Researcher: The binder covers a surface made mostly of loops, bordered by strand residues and a little helix, on the small subunit of NAD(P)H-dependent nitrite reductase from Pseudomonadota.

The target sequence is: MDEAWIKVCDVSKLKPDTVFAAETGDRMIAIFLVEDRYFATENVCPHAYALLSDGWLGGKEIECPLHGARFDIETGALIEGPAECGLKTYPVRVEGEDVQCLIPN

The starting minibinder, 68 residues long, is: SQYYYEFLLGFTLDELQEAYRRFEAYIDQMRNGPLSPMVARLAPLIIRQTKEFRAMVALVIEIKRAAQ

Predicted complex (target, then binder):
């Protein structure tokens, strides 16, 4: 039932136009900083065993390193490529030096 | 699959060769780099699947070279 804001990394870990691989509990989460905005998605590509954080970020699109599927990091929508669905996304906020995601318990 | 093969045929030889090098680097990262416990559990699957895609890319490279 519940969702909670959970710290996923320090804000100092995030560099502009990069993706950071965060882990919290049993979840792998990709954190993005693009144009001074923060975004979060699941980090395992939904159609392959590959980490999106190892792929290519261009603007607000992340490309899977294996199949070349591209996803919008804000909405999770599949832009192009061989995947059945988009990415799960998480709301993100910054509290002091903490990057937090709203994650189901 | 046939759709993935046809997808790869749409890339240039240079793009395919770059993809091959990227797959080699990804395999090396998973094999030899520092990995979190969560990633380490996935690494064997990541390596196996990356090798399969690398083999497909290599096949398409050979096909394109033969067509020249």
């Amino acid at each position: 039932m519940d969702e909670a804001w959970i710290k996923v990394c320090d804000v100092s870990k995030l560099k502009p136009d990069t993706v950071f691989a965060a882990e919290t509990g049993d979840r792998m989460i990709a954190i993005f900083l693009v144009e001074d905005r923060y975004f979060a998605t699941e980090n395992v590509c939904p159609h392959a065993y590959a980490l999106l954080s190892d792929g290519w970020l261009g603007g607000k699109e992340i490309e899977c390193p294996l199949h070349g599927a591209r996803f919008d990091i804000e909405t999770g929508a599949l832009i192009e490529g061989p995947a059945e669905c988009g990415l799960k996304t998480y709301p993100v906020r910054v509290e002091g030096e903490d990057v937090q995601c709203l994650i189901p318990n | 699959s046939q759709y993935y093969y046809e997808f790869l045929l749409g890339f240039t030889l240079d793009e395919l060769q770059e993809a091959y090098r990227r797959f080699e680097a990804y395999i090396d990262q998973m094999r030899n780099g520092p990995l979190s416990p969560m990633v380490a559990r996935l690494a064997p699957l990541i390596i196996r699947q990356t090798k399969e895609f690398r083999a497909m890319v290599a096949l398409v490279i050979e096909i394109k070279r033969a067509a020249q």

How do they meet?

Modeller: All structures and outcomes here are computed, not measured, with each replacement judged by how a model scores the predicted interface. The binder's second helix lies against target Asp54, Trp56, Pro65 and Leu66. Its third runs from target Glu23 and Met28 past Tyr49 to His67, which the first helix also reaches. Each variant is compared with the template, meaning the best design so far.

Researcher: What comes of changing binder Leu42 to Lys and Leu45 to Ile? The leucines touch target Met28 and Tyr49, respectively.

Modeller: The variant is inferior by the score, and has no reliable placement on the target. A charge beside the nonpolar target Met28 may be unfavorable, but either replacement could be responsible.

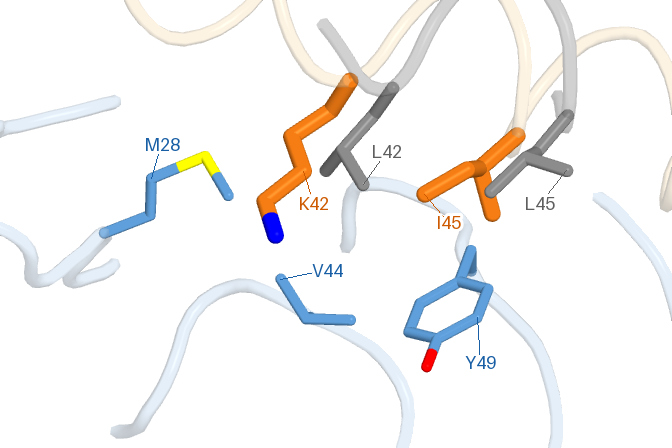
Binder Leu42 to Lys and Leu45 to Ile near target Met28 and Tyr49, with old side chains gray, new ones orange and target residues blue. The close-ups each come from a single predicted structure, whose polar contacts are dashed; a bond that most other predictions lack is treated as absent in the text.

Researcher: Binder Val39 rests against target Leu51. What about Val39 to Tyr?

Modeller: That is a predicted loss. The new contacts are uncertain, but a large ring probably fits poorly in the space valine occupies.

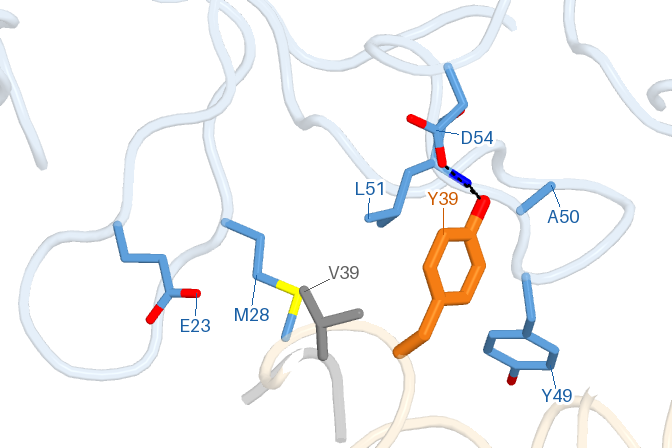
Binder Val39 to Tyr, with target Glu23, Met28, Leu51 and Asp54.

Researcher: And binder Tyr26 to Val with Leu45 to Met?

Modeller: Binder Tyr26 lies against target Ala50, Asp54, Pro65 and Leu66, and hydrogen-bonds to Asp54 and the Leu51 backbone; binder Leu45 touches target Tyr49. The pair is inferior by the score, with no dependable binding geometry. Valine cannot supply those hydrogen bonds, a plausible cause, although the methionine's share is unknown.

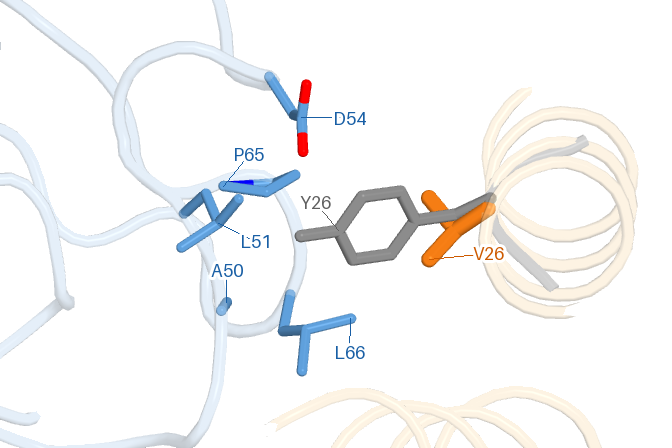
Binder Tyr26 to Val, overlaid on the template's pose beside target Leu51, Asp54 and Pro65.

Researcher: Binder Tyr26 to Phe removes just the hydroxyl that bonds to target Leu51 and Asp54. How does it fare?

Modeller: The predicted loss is large, and the binder's position becomes uncertain. Since the ring remains, this suggests that the hydroxyl's hydrogen bonds are central to the interface.

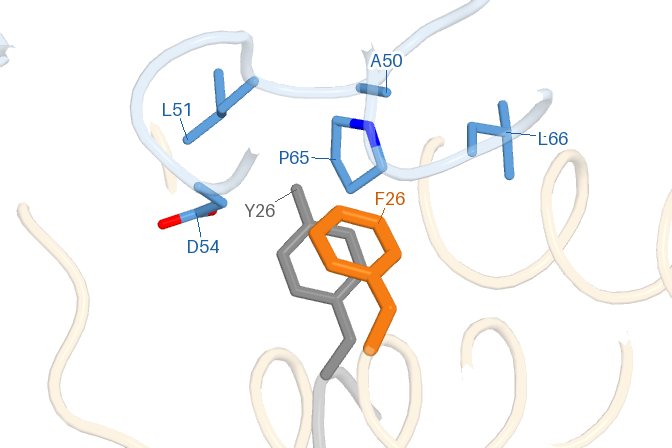
Binder Tyr26 to Phe among target Leu51, Asp54, Pro65 and Leu66.

Researcher: What about binder Arg22 to Tyr, where the arginine lies against target Trp56?

Modeller: It is far inferior by the score, and no trustworthy complex emerges. A positive side chain can interact favorably with the face of a tryptophan ring, and the neutral, stiffer tyrosine may be a poor substitute.

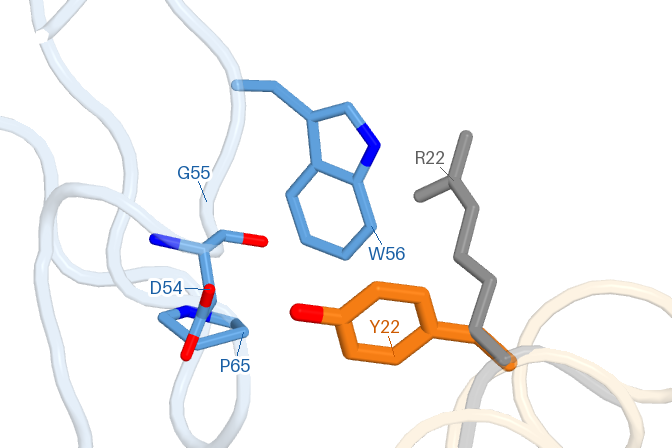
Binder Arg22 to Tyr, overlaid on the template's pose near target Asp54 and Trp56.

Researcher: Suppose the binder changes Gln49 to His and Ile63 to Ala.

Modeller: Binder Gln49 touches target Ala48 and Tyr49 and hydrogen-bonds to that tyrosine's backbone, while binder Ile63 has no consistent target contact. The score is about level, so the template stays. The histidine touches target Tyr49 without the hydrogen bond, and the alanine has no regular partner. Ring contact might compensate for the missing bond, though the two replacements could also offset each other.

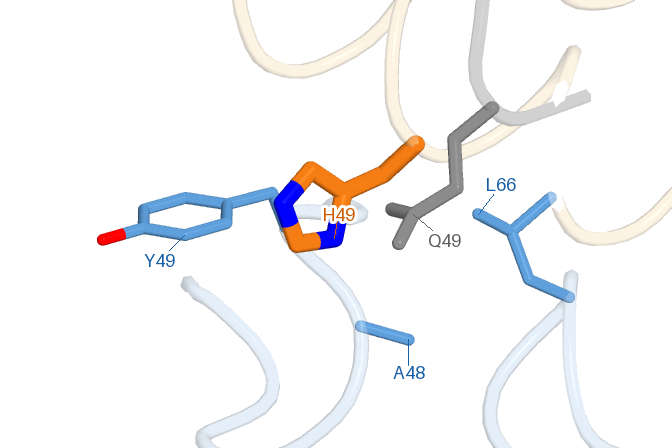
Binder Gln49 to His beside target Ala48, Tyr49 and Leu66.

Researcher: Binder Phe23 leans on target Leu66. What does Phe23 to Lys do?

Modeller: It brings a predicted gain, and Lys23 enters the template. The lysine still touches target Leu66 and adds a hydrogen bond to the backbone of target Pro65. Its carbon chain probably preserves the nonpolar contact while its amino group reaches a carbonyl oxygen. Elsewhere, binder Leu42 picks up target Tyr49, and binder Gln49 loses touch with target Ala48.

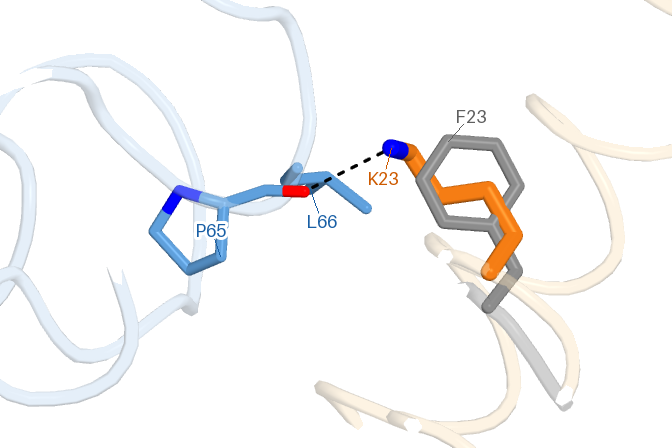
Binder Phe23 to Lys beside target Pro65 and Leu66.

Researcher: In this template, binder Tyr26 touches target Asp54 and Pro65 and keeps its hydrogen bonds. What about Tyr26 to Ser?

Modeller: A large predicted loss follows, leaving the arrangement unresolved. Serine has a hydroxyl, but is presumably too short to bring it to target Leu51 and Asp54.

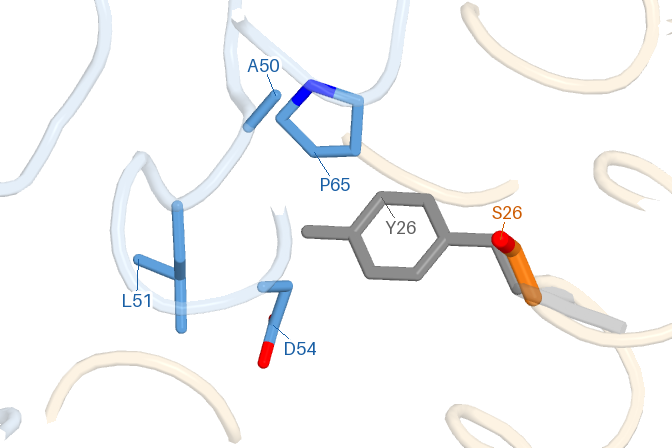
Binder Tyr26 to Ser, overlaid on the template's pose with target Leu51, Asp54 and Pro65.

Researcher: How about binder Tyr4 to Ser together with Arg22 to Met? The tyrosine touches target His67 and Pro82, and the arginine target Trp56.

Modeller: By the score this variant is far inferior, and its contacts cannot be read reliably. Losing the ring, the positive charge or both could explain it.

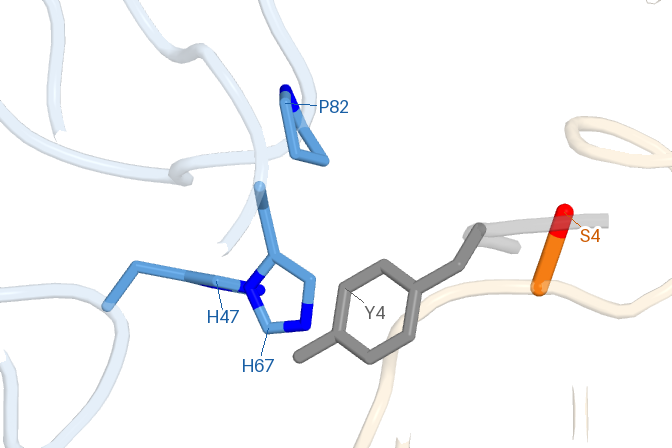
Binder Tyr4 to Ser near target His47, His67 and Pro82.

Researcher: And binder Tyr26 to Arg with Phe53 to Ala? The tyrosine bonds to target Leu51 and Asp54, and the phenylalanine covers target Leu66 and His67.

Modeller: Together they give a large predicted loss, without a credible docked position. Arginine could in principle pair with target Asp54, but may not reproduce tyrosine's geometry. This variant alone cannot divide the loss between the replacements.

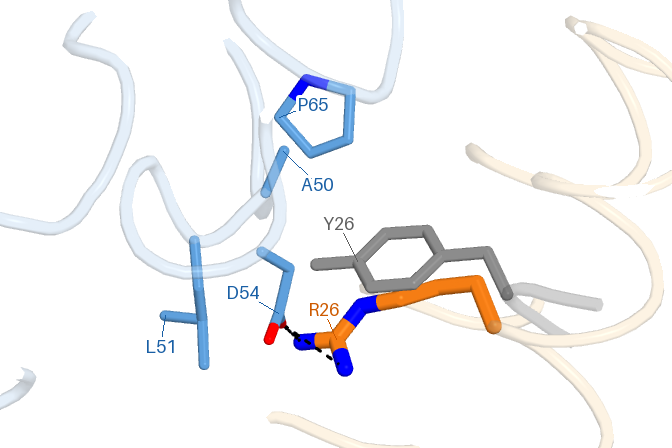
Binder Tyr26 to Arg among target Ala50, Leu51, Asp54 and Pro65.

Researcher: What happens with binder Ser36 to Tyr and Gln49 to Trp?

Modeller: Binder Ser36, in a loop, hydrogen-bonds to target Glu23. Binder Gln49 now touches target Tyr49 and Leu66, still bonding to the former's backbone. The variant is far inferior by the score, and its placement is doubtful. Both replacements put bulky rings where smaller polar groups make hydrogen bonds, so crowding at either site is plausible.

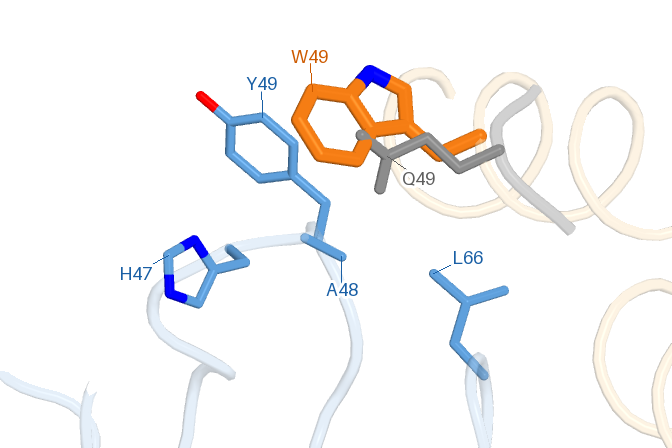
Binder Gln49 to Trp beside target His47, Ala48, Tyr49 and Leu66.

Researcher: Binder Leu45 meets target Tyr49. What about Leu45 to Val?

Modeller: The score is essentially unchanged, and the template keeps leucine. Valine also reaches target Tyr49, which suggests that a smaller nonpolar side chain is enough here.

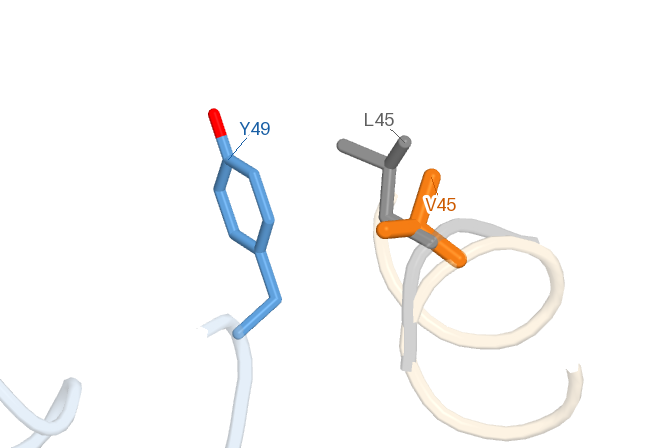
Binder Leu45 to Val next to target Tyr49.

Researcher: And binder Arg22 to Lys, at the contact with target Trp56?

Modeller: It comes out about even, so arginine stays. Lysine lies against the same tryptophan. Set beside the losses with tyrosine and with the methionine-containing pair, this points to a preference for a long, positive side chain.

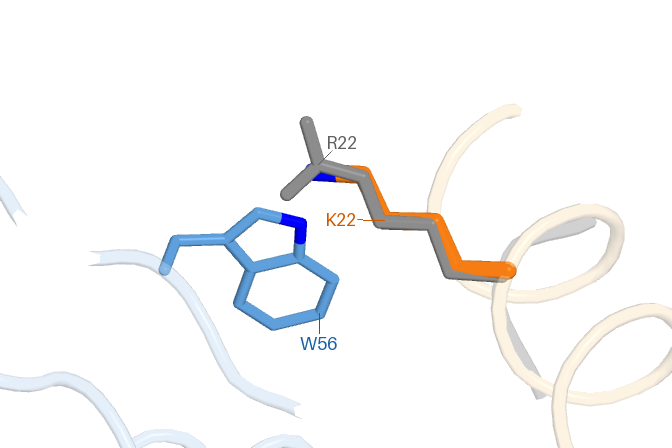
Binder Arg22 to Lys next to target Trp56.

Researcher: What does binder Tyr26 to Thr do, where the tyrosine bonds to target Leu51 and Asp54?

Modeller: It is far inferior by the score, with no well-defined complex. Like serine, threonine probably holds its hydroxyl too near the helix to reach those partners.

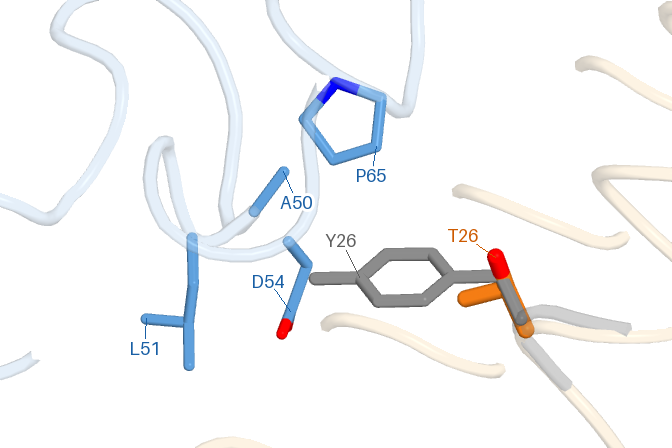
Binder Tyr26 to Thr, overlaid on the template's pose near target Leu51, Asp54 and Pro65.

Researcher: How does binder Tyr26 to Phe fare at that same site, with Lys23 now in the template?

Modeller: Again the predicted loss is large and the pose uncertain. The lysine's added hydrogen bond apparently cannot make up for those of the tyrosine hydroxyl.

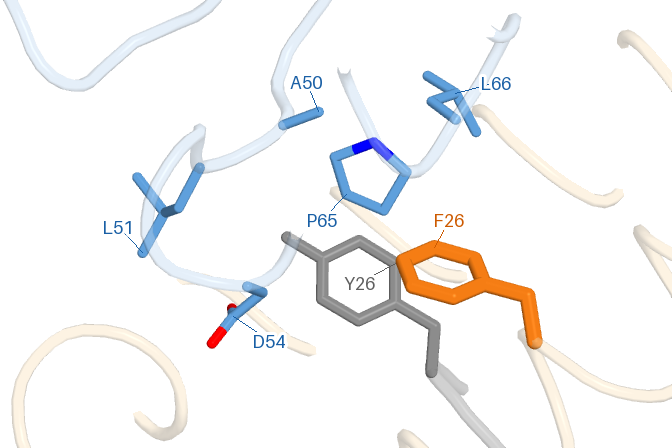
Binder Tyr26 to Phe with target Ala50, Leu51, Asp54, Pro65 and Leu66.

Researcher: What about binder Gln49 to Asp? The glutamine touches target Tyr49 and Leu66 and bonds to the tyrosine's backbone.

Modeller: This variant is far superior by the score and becomes the template. Aspartate keeps the backbone hydrogen bond and touches target Ala48 and Tyr49, while binder Thr50 loses contact with target Leu66. A short carboxylate may be a better partner for a backbone NH, but such similar contacts do not explain the size of the gain.

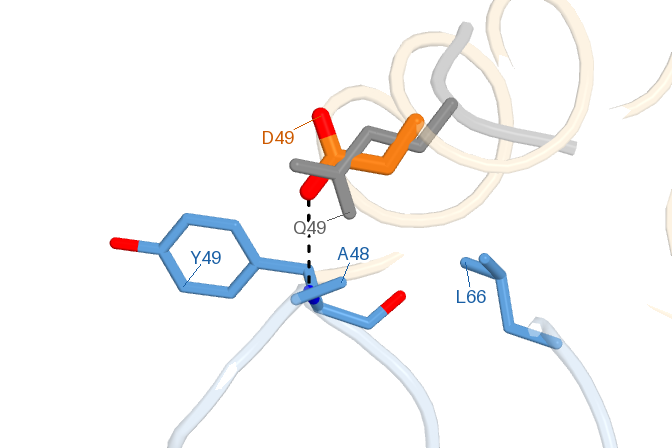
Binder Gln49 to Asp beside target Ala48, Tyr49 and Leu66.

Researcher: And binder Met38 to Asn with Phe53 to Ala? The methionine touches target Glu23, Asp26 and Met28, and the phenylalanine target Leu66 and His67.

Modeller: The pair yields a predicted gain, and both join the template. Asparagine keeps the methionine's neighbors and adds hydrogen bonds to target Glu23 and the Gly25 backbone, while alanine only grazes target Leu66 and His67. Elsewhere, binder Tyr3 meets target Gly81, binder Tyr4 bonds to the backbone of target Leu66, and binder Tyr26 regains that leucine. Binder Tyr4 and Phe7 let go of target Pro82.

A polar amide may suit this acidic edge, and removing the ring may let the first helix settle differently, but neither replacement can be credited alone. The result also hints that Arg26 is the main liability in the earlier pair containing Ala53.

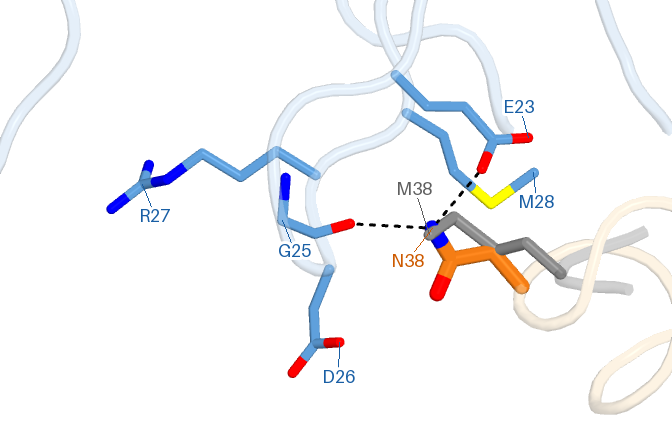
Binder Met38 to Asn among target Glu23, Gly25, Asp26 and Met28.

Researcher: Binder Ile46, in the third helix, sits against target Tyr49. What about Ile46 to Pro?

Modeller: That is a large predicted loss, and the binder cannot be placed with confidence. Proline lacks the backbone NH that a helix uses for hydrogen bonding, so it probably distorts this stretch as well as altering the contact.

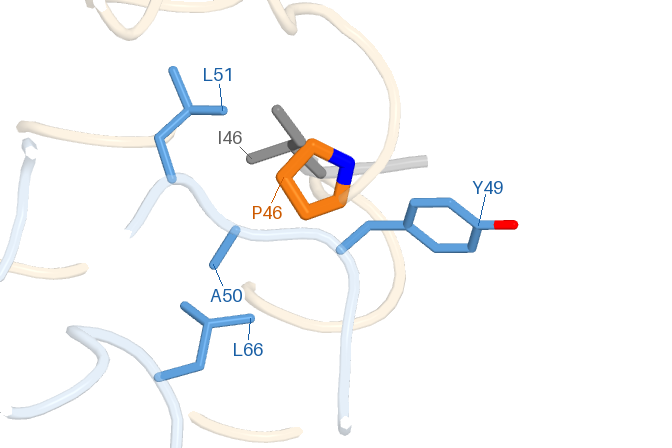
Binder Ile46 to Pro, overlaid on the template's pose near target Tyr49, Leu51 and Leu66.

Researcher: Which design ranks highest overall?

Modeller: The one carrying Phe23 to Lys, Met38 to Asn, Gln49 to Asp and Phe53 to Ala. It is far superior to the start by the score, and its interface is predicted with confidence.

Its sequence is: SQYYYEFLLGFTLDELQEAYRRKEAYIDQMRNGPLSPNVARLAPLIIRDTKEARAMVALVIEIKRAAQ

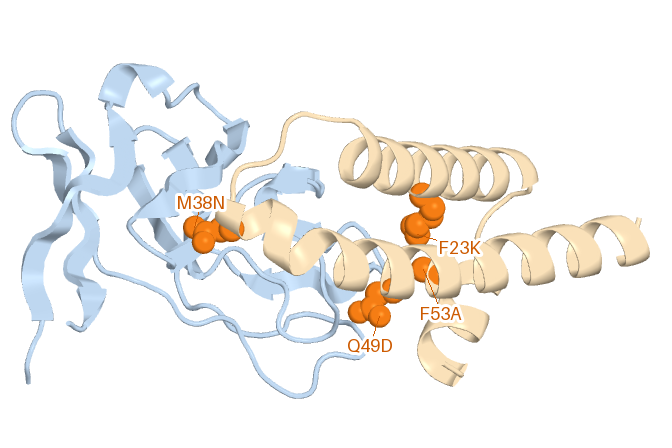
The whole final complex, with the target pale blue, the binder pale orange and side chains that differ from the start as orange spheres.

Researcher: What does this target want from a binder?

Modeller: The predictions favor well-placed hydrogen bonds, often to the target's backbone, surrounded by nonpolar contact. The clearest preference is tyrosine at binder position 26, reaching target Leu51 and Asp54. They also favor arginine or lysine at binder position 22 against target Trp56, lysine at 23 for the backbone of target Pro65 and Leu66, and aspartate at 49 for the backbone of target Tyr49. Binder Asn38, which joins Ser36 at target Glu23, is favored in combination with Ala53.

Aliphatic side chains at binder positions 39, 42, 45 and 46 cover target Leu51, Met28 and Tyr49, with valine tolerated at 45. Aromatics on the first helix cover the region around target His67 and Pro82. In the binder, the predictions argue against shortening Tyr26 or removing its hydroxyl, putting tyrosine at 22 or 39, and interrupting the third helix with proline.